User: What surface does my nanobody have to cover on this ArsR family transcriptional regulator from Nitrososphaerota?

Target: MSANHGQLVFTRFNHTEIAILTLLVKKSLHVRALRRELADNGAVSKHLKHLEELDLIKREKIKGRIINILTPKGRQVAKTFKILVV

Starting nanobody: QVQLVESGGGLAQAGGSLRLSCAASGRTFSTDVSAWFRQPPGKEREFVAAGFWRFGLVYYADSVKGRFTISRDNAKNTVYLQMNSLKPEDTAVYYCAAFEDDYTTDYPLELYWGQGTQVTVSS

Co-folded model of the target and the binder:
């Protein structure tokens, strides 16, 4: 879809993805910890992949584990969303 | 001073559609984030939709997901809310909001609000 800026192709993200970003503001987490905190047992890995594709998180190996970390963009989205929705 | 002006409200039948507009009056300010809120009769104002325009991301409240679409016309510095499949529960005063051009977490974000436009959906 072509657009004059306000009509760019928009990627929708959902409440589970916002919840993931919110948890990661507090602390970078392995996927197992995220599943423990969220009710969405089967889809967390898919949501993490989508967030990574959007450049809202990155994944790094730290002490032998893959840790999900907010990018600067992801941190900005999470904090702005807290202001808008809360 | 800067004002946001909503238009496009009015009376609709259930199942119908309306498109709301929100334009900046006075000077242009940041449109990196825009939002729509609504206040139903006798209830507190509630979130409807947001656009993170620089990132190409949108988010909707569950109650309007799949029915409403937020968009922006950059050339006109105008934000829209396309409301389809309207329900009586969508009856409210609709407000637009926008953020000033400040992306740091070290400073408070400043919201600018419109005056509101009434949407009434009859069965």
């Amino acid at each position: 879809m072509s657009a004059n800026h306000g009509q760019l192709v928009f990627t929708r993200f959902n409440h589970t993805e916002i919840a993931i970003l919110t948890l990661l503001v507090k602390k970078s987490l392995h996927v197992r910890a995220l599943r423990r905190e969220l009710a969405d047992n089967g889809a967390v890995s898919k949501h993490l992949k989508h967030l990574e594709e959007l450049d809202l998180i990155k994944r790094e190996k730290i002490k032998g584990r893959i840790i999900n970390i907010l990018t600067p963009k992801g941190r900005q989205v999470a904090k702005t969303f807290k202001i808008l929705v809360v | 001073q800067v004002q946001l002006v909503e238009s496009g409200g009015g009376l609709a039948q259930a199942g119908g559609s309306l498109r709301l507009s929100c334009a900046a009056s006075g000077r242009t300010f940041s449109t990196d984030v825009s939002a729509w809120f609504r206040q139903p009769p006798g209830k507190e104002r509630e979130f409807v939709a947001a656009g993170f325009w620089r990132f190409g991301l949108v988010y909707y409240a569950d109650s309007v997901k799949g029915r409403f679409t937020i968009s922006r016309d950059n050339a006109k510095n105008t934000v829209y809310l396309q409301m389809n499949s309207l329900k009586p529960e969508d009856t409210a005063v609709y407000y637009c909001a926008a953020f000033e051009d400040d992306y740091t977490t070290d400073y408070p974000l400043e919201l600018y609000w419109g005056q509101g436009t009434q949407v009434t959906v009859s069965s």

Expert: The site spans a strand near the target's N-terminus and a helix near its C-terminus, though the starting nanobody has no reliable pose. All structures and binding effects here are computed, not measured. Numbering runs sequentially along each chain, without an antibody scheme. Each variant edits the incumbent, the best nanobody so far.

User: Is L57M with V58P, in CDR2, worth synthesizing for tighter binding?

Expert: Probably not; predicted binding looks unchanged. Neither version settles into a dependable pose, so contacts offer no explanation.

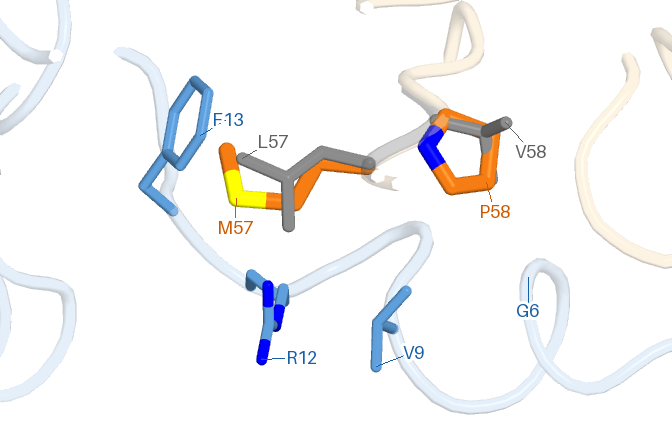
L57M and V58P near target V9, R12 and F13, with the old binder overlaid on the new pose, old side chains gray, new ones orange and target residues blue. Dashes in these pictures mark polar contacts in a single prediction; some don't hold up in repeat predictions, and the text doesn't count them.

User: Do F55Y in CDR2 and F99W in CDR3 strengthen or weaken the complex?

Expert: Neither, in the prediction. A pose does emerge: Y55 lies against target K73 and Q76, hydrogen bonding to the latter, while W99 covers target T80, I83 and L84. These contacts bring no clear advantage, so the start remains the incumbent.

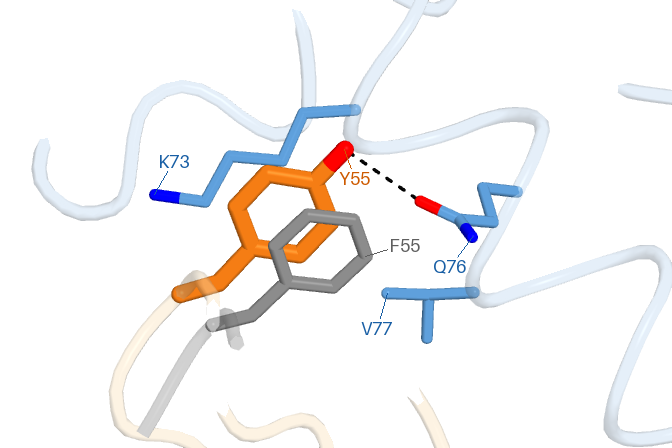
F55Y beside target K73, Q76 and V77.

User: How would you describe the impact of F55Y, L57G and F99Y?

Expert: Negative, most likely. Glycine may loosen CDR2, but without a trustworthy pose before or after, the cause is unclear.

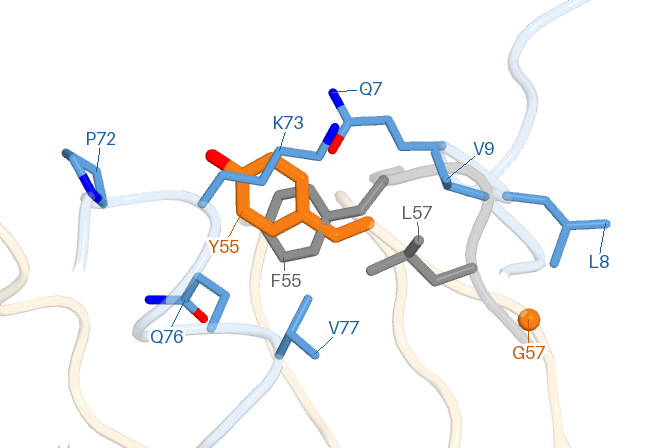
F55Y and L57G near target L8, V9, K73 and Q76.

User: Gain, loss or no change from Y103F in CDR3?

Expert: No change is predicted. The ring, stripped of its hydroxyl, rests on target Q76 in a newly defined pose, apparently without benefit.

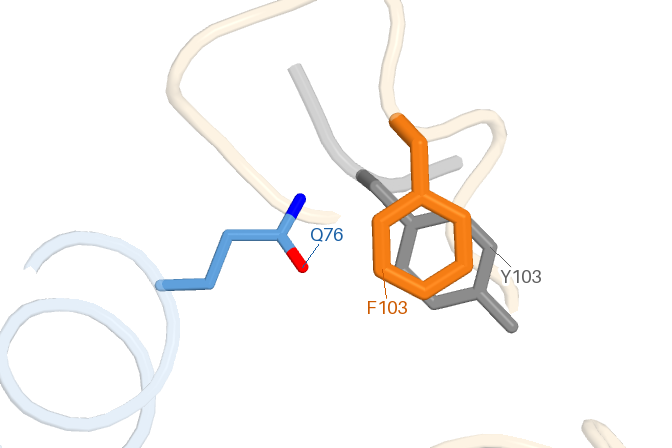
Y103F beside target Q76.

User: Is R54S with T105P and L109P worth making?

Expert: Probably not; modelled binding stays level. P109 in CDR3 meets target I83, but S54 and P105 find no lasting partner.

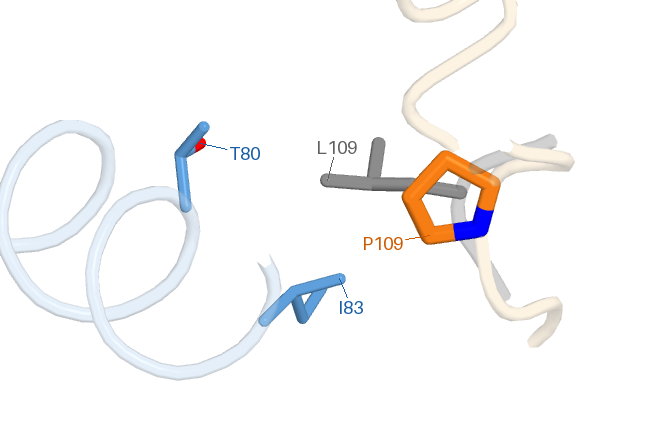
L109P near target T80 and I83.

User: Do G56L and D101F strengthen or weaken the complex?

Expert: They are predicted to strengthen it, and this variant becomes the incumbent. The pose is now defined. In CDR2, L56 nestles against target L8 and F10 and forms a backbone hydrogen bond with target T11. In CDR3, F101 leans on target Q76. Both add nonpolar surface that can be buried, though their contributions cannot be separated.

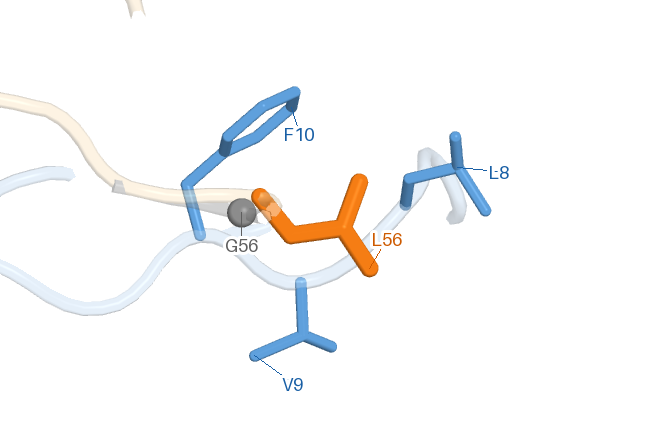
G56L beside target L8, V9 and F10.

User: What is the impact of R54N, L56N and V58S?

Expert: Negligible, most likely. Position 54 loses its hydrogen bond to target Q76, and the polar replacements at 56 and 58 give up packing around target F10. Both keep backbone bonds to target T11, while binder D106 reaches target K79, which may compensate.

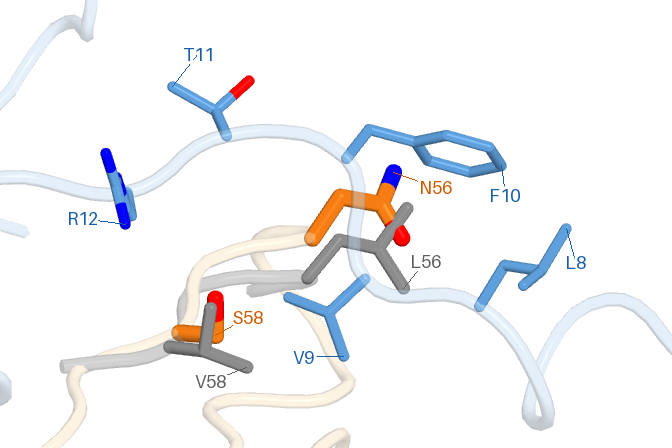
V58S and L56N along target L8 to R12.

User: Gain, loss or no change from F99V?

Expert: A predicted gain, and it carries forward. The phenylalanine pressed on target T80 and I83, whereas valine only grazes target T80 and L84. Binder A35 loses target L84, but binder P108 now reaches target K79 and T80, and binder L111 reaches target I83. The smaller side chain plausibly lets the rest of CDR3 settle against the helix.

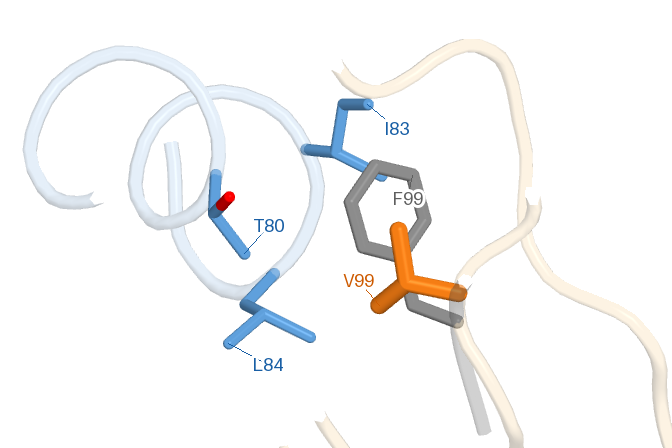
F99V near target T80, I83 and L84.

User: Is F55L with Y59F and Y103P worth synthesizing?

Expert: Yes, likely worth it: predicted binding improves greatly, making this the incumbent. The pose shifts. Y59 lay against target F13, N14, I18 and F81; F59 sits against target T11, V77 and F81. Framework F47 gains target F13 and F81, and binder A35 regains target L84.

L55 keeps target K73 and Q76 but releases V77, and position 103 still has no stable contact. Removing the hydroxyl at 59 may suit its more nonpolar seat, but the three edits share the credit.

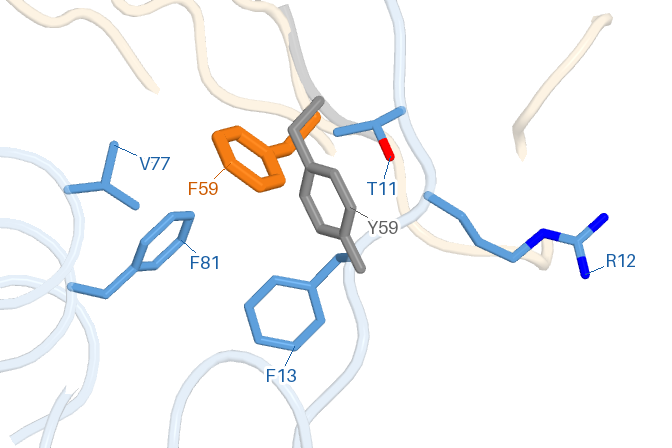
Y59F near target T11, F13, V77 and F81, with the old binder overlaid on the new pose.

User: Do F59Y, T105P and L109P strengthen or weaken the complex?

Expert: They weaken it sharply in the model. Y59 swaps target T11 and V77 for F13, N14, H15 and I18, and the pose moves. Binder F47 loses target F13, and binder L56 loses its backbone bond to target V9. P109 picks up target I83, while position 105 stays out of contact.

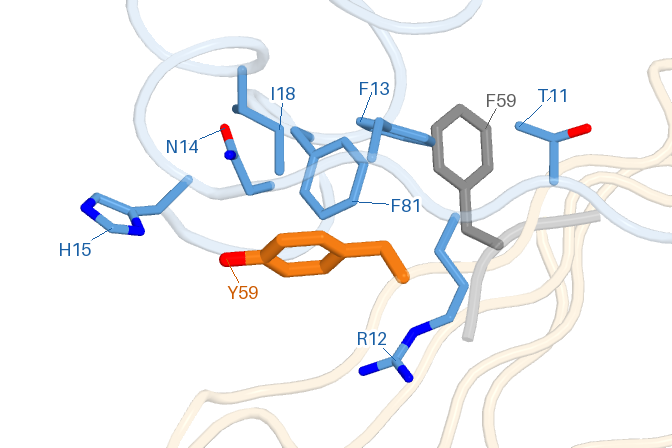
F59Y near target F13, N14, H15, I18 and F81.

User: How would you describe the impact of F101T alone?

Expert: Strongly negative, most likely. F101 rested on target Q76, and threonine holds no steady contact. Binder L55 also loses that glutamine, and binder V58 loses its backbone bond to target V9. A small polar side chain seems unable to brace this end of the helix.

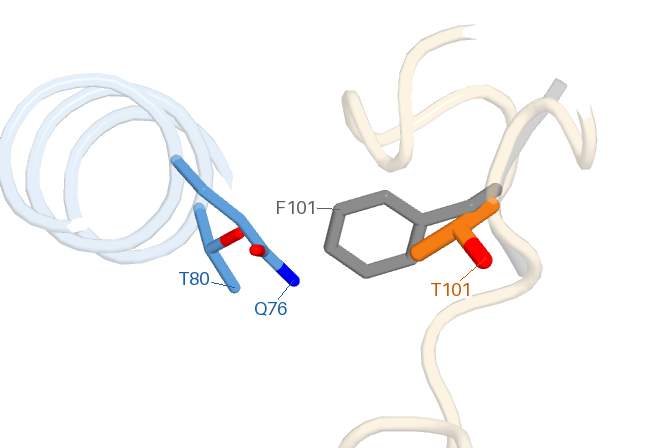
F101T near target Q76 and T80.

User: Gain, loss or no change from F52H in CDR2?

Expert: A predicted loss. F52 covered target V77, T80 and F81; histidine instead hydrogen bonds to target Q76. The pose shifts, and binder F47 leaves target F13 and F81. The polar bond appears a poor trade for covering that hydrophobic patch.

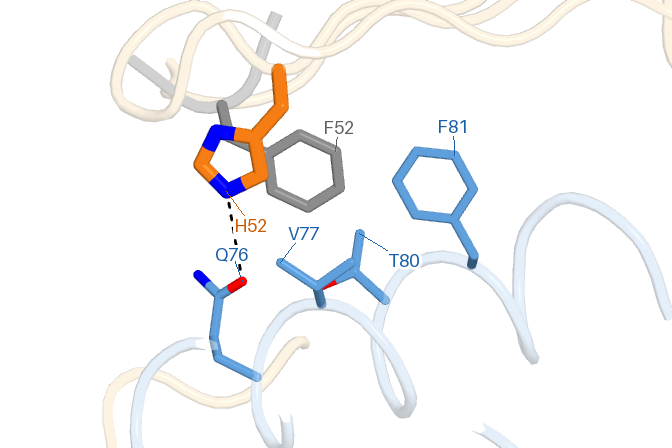
F52H near target Q76, V77, T80 and F81.

User: Is L55I with L56G and L111I worth making?

Expert: No, it probably binds far worse. I55 keeps target K73 but loses Q76. Position 56 gives up its packing on target L8 and backbone bond to target V9, merely brushing both, and binder Y60 loses its backbone bond to target T11. I111 retains target I83 and L84, so I suspect the CDR2 edits, though neither is isolated.

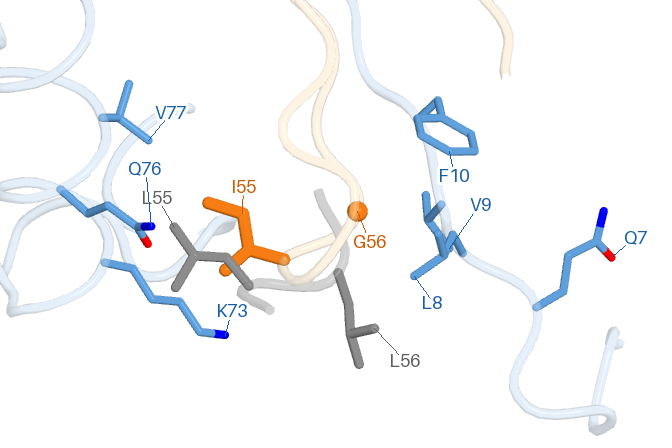
L56G and L55I near target L8, V9, K73 and Q76.

User: Does F52L strengthen or weaken the complex?

Expert: It is expected to weaken it greatly. Leucine still touches target V77, T80 and F81, yet the pose shifts, pulling binder F47 off target F13 and F81 and binder A35 off target L84. Taken with histidine, this suggests the position needs both the shape and the nonpolar character of a phenyl ring.

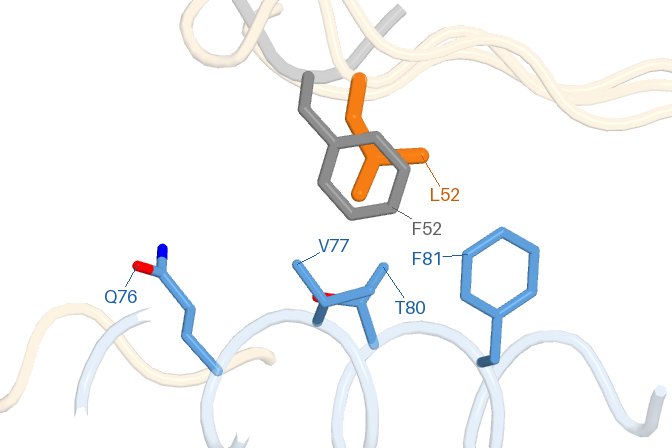
F52L near target V77, T80 and F81.

User: What is the impact of F59Y and L109P, leaving T105 alone?

Expert: Very negative, most likely. Y59 again moves toward target N14, H15 and I18, shifting the pose and costing binder L56 its bond to target V9. P109 again gains target I83. T105P is thus unnecessary for the predicted drop. The tyrosine is the likelier cause, since L109P appeared in an earlier neutral variant, but it is never tested alone.

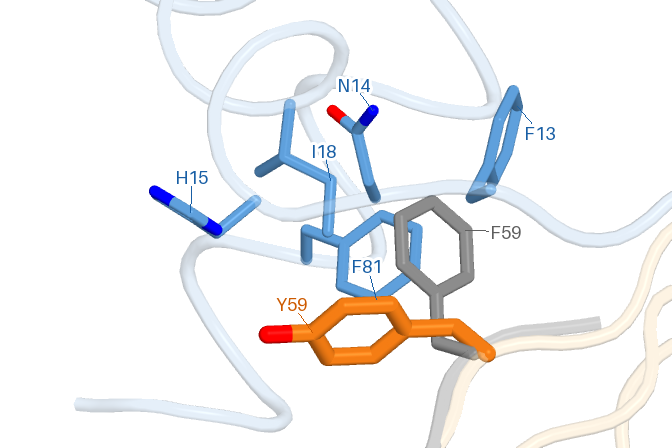
F59Y near target F13, N14, H15 and I18, with the old binder overlaid on the new pose.

User: Gain, loss or no change from L55F, V58L and F101L?

Expert: A large predicted loss. F55 adds target V77, and L101 keeps target Q76. L58, however, loses target L8, and its backbone bonds move from target V9 and T11 to T11 and F13. Binder L56 and L57 also lose their hold on target V9. Disturbed strand pairing may be responsible, but no single edit can be blamed.

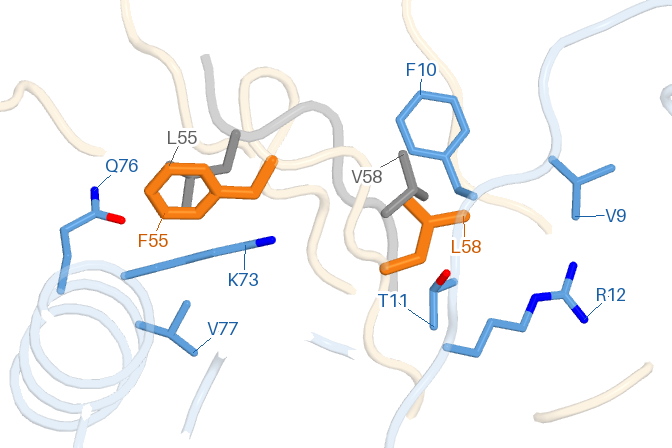
V58L and L55F near target V9, F10, T11, Q76 and V77.

User: Is V33I with F101I and L111H worth synthesizing?

Expert: Probably not; computed binding is about the same. I33 in CDR1 keeps target T80, I101 keeps target Q76, and H111 holds target I83 but lets go of L84. Position 101 apparently can do without a ring, at least in this combination.

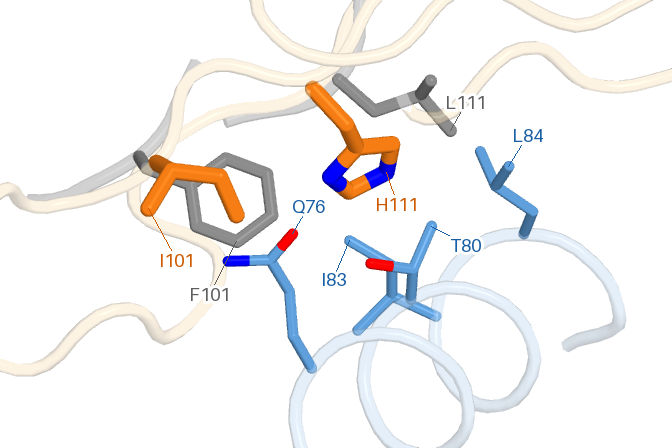
L111H and F101I near target Q76, T80, I83 and L84.

User: Which design comes out best?

Expert: The one carrying F55L, G56L, Y59F, F99V, D101F and Y103P. It is predicted to bind far better than the start, with moderate confidence in its interface.

Final nanobody: QVQLVESGGGLAQAGGSLRLSCAASGRTFSTDVSAWFRQPPGKEREFVAAGFWRLLLVFYADSVKGRFTISRDNAKNTVYLQMNSLKPEDTAVYYCAAVEFDPTTDYPLELYWGQGTQVTVSS

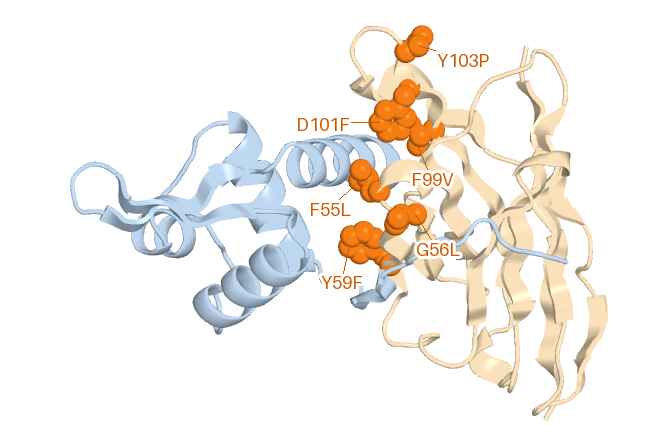
The final complex, with the target pale blue, the binder pale orange and side chains that differ from the start as orange spheres.

User: So what does this target want from a binder?

Expert: The predictions favor backbone pairing along its strand, with nonpolar cover on its helix. Binder L56, V58 and Y60 supply the backbone bonds across target V9, T11 and F13, and binder D62 forms a salt bridge with target R12.

Around target V77 and F81, they favor phenylalanine at binder 52 and probably 59, with framework F47 alongside. Near target Q76, they favor leucine at 55 and a sizeable hydrophobic residue at 101. A compact valine at 99 seems to leave room for binder P108 and L111 along target K79, I83 and L84.

They disfavor histidine or leucine at 52 and threonine at 101. Tyrosine at 59 and glycine at 56 also look risky, though that evidence comes from combined edits.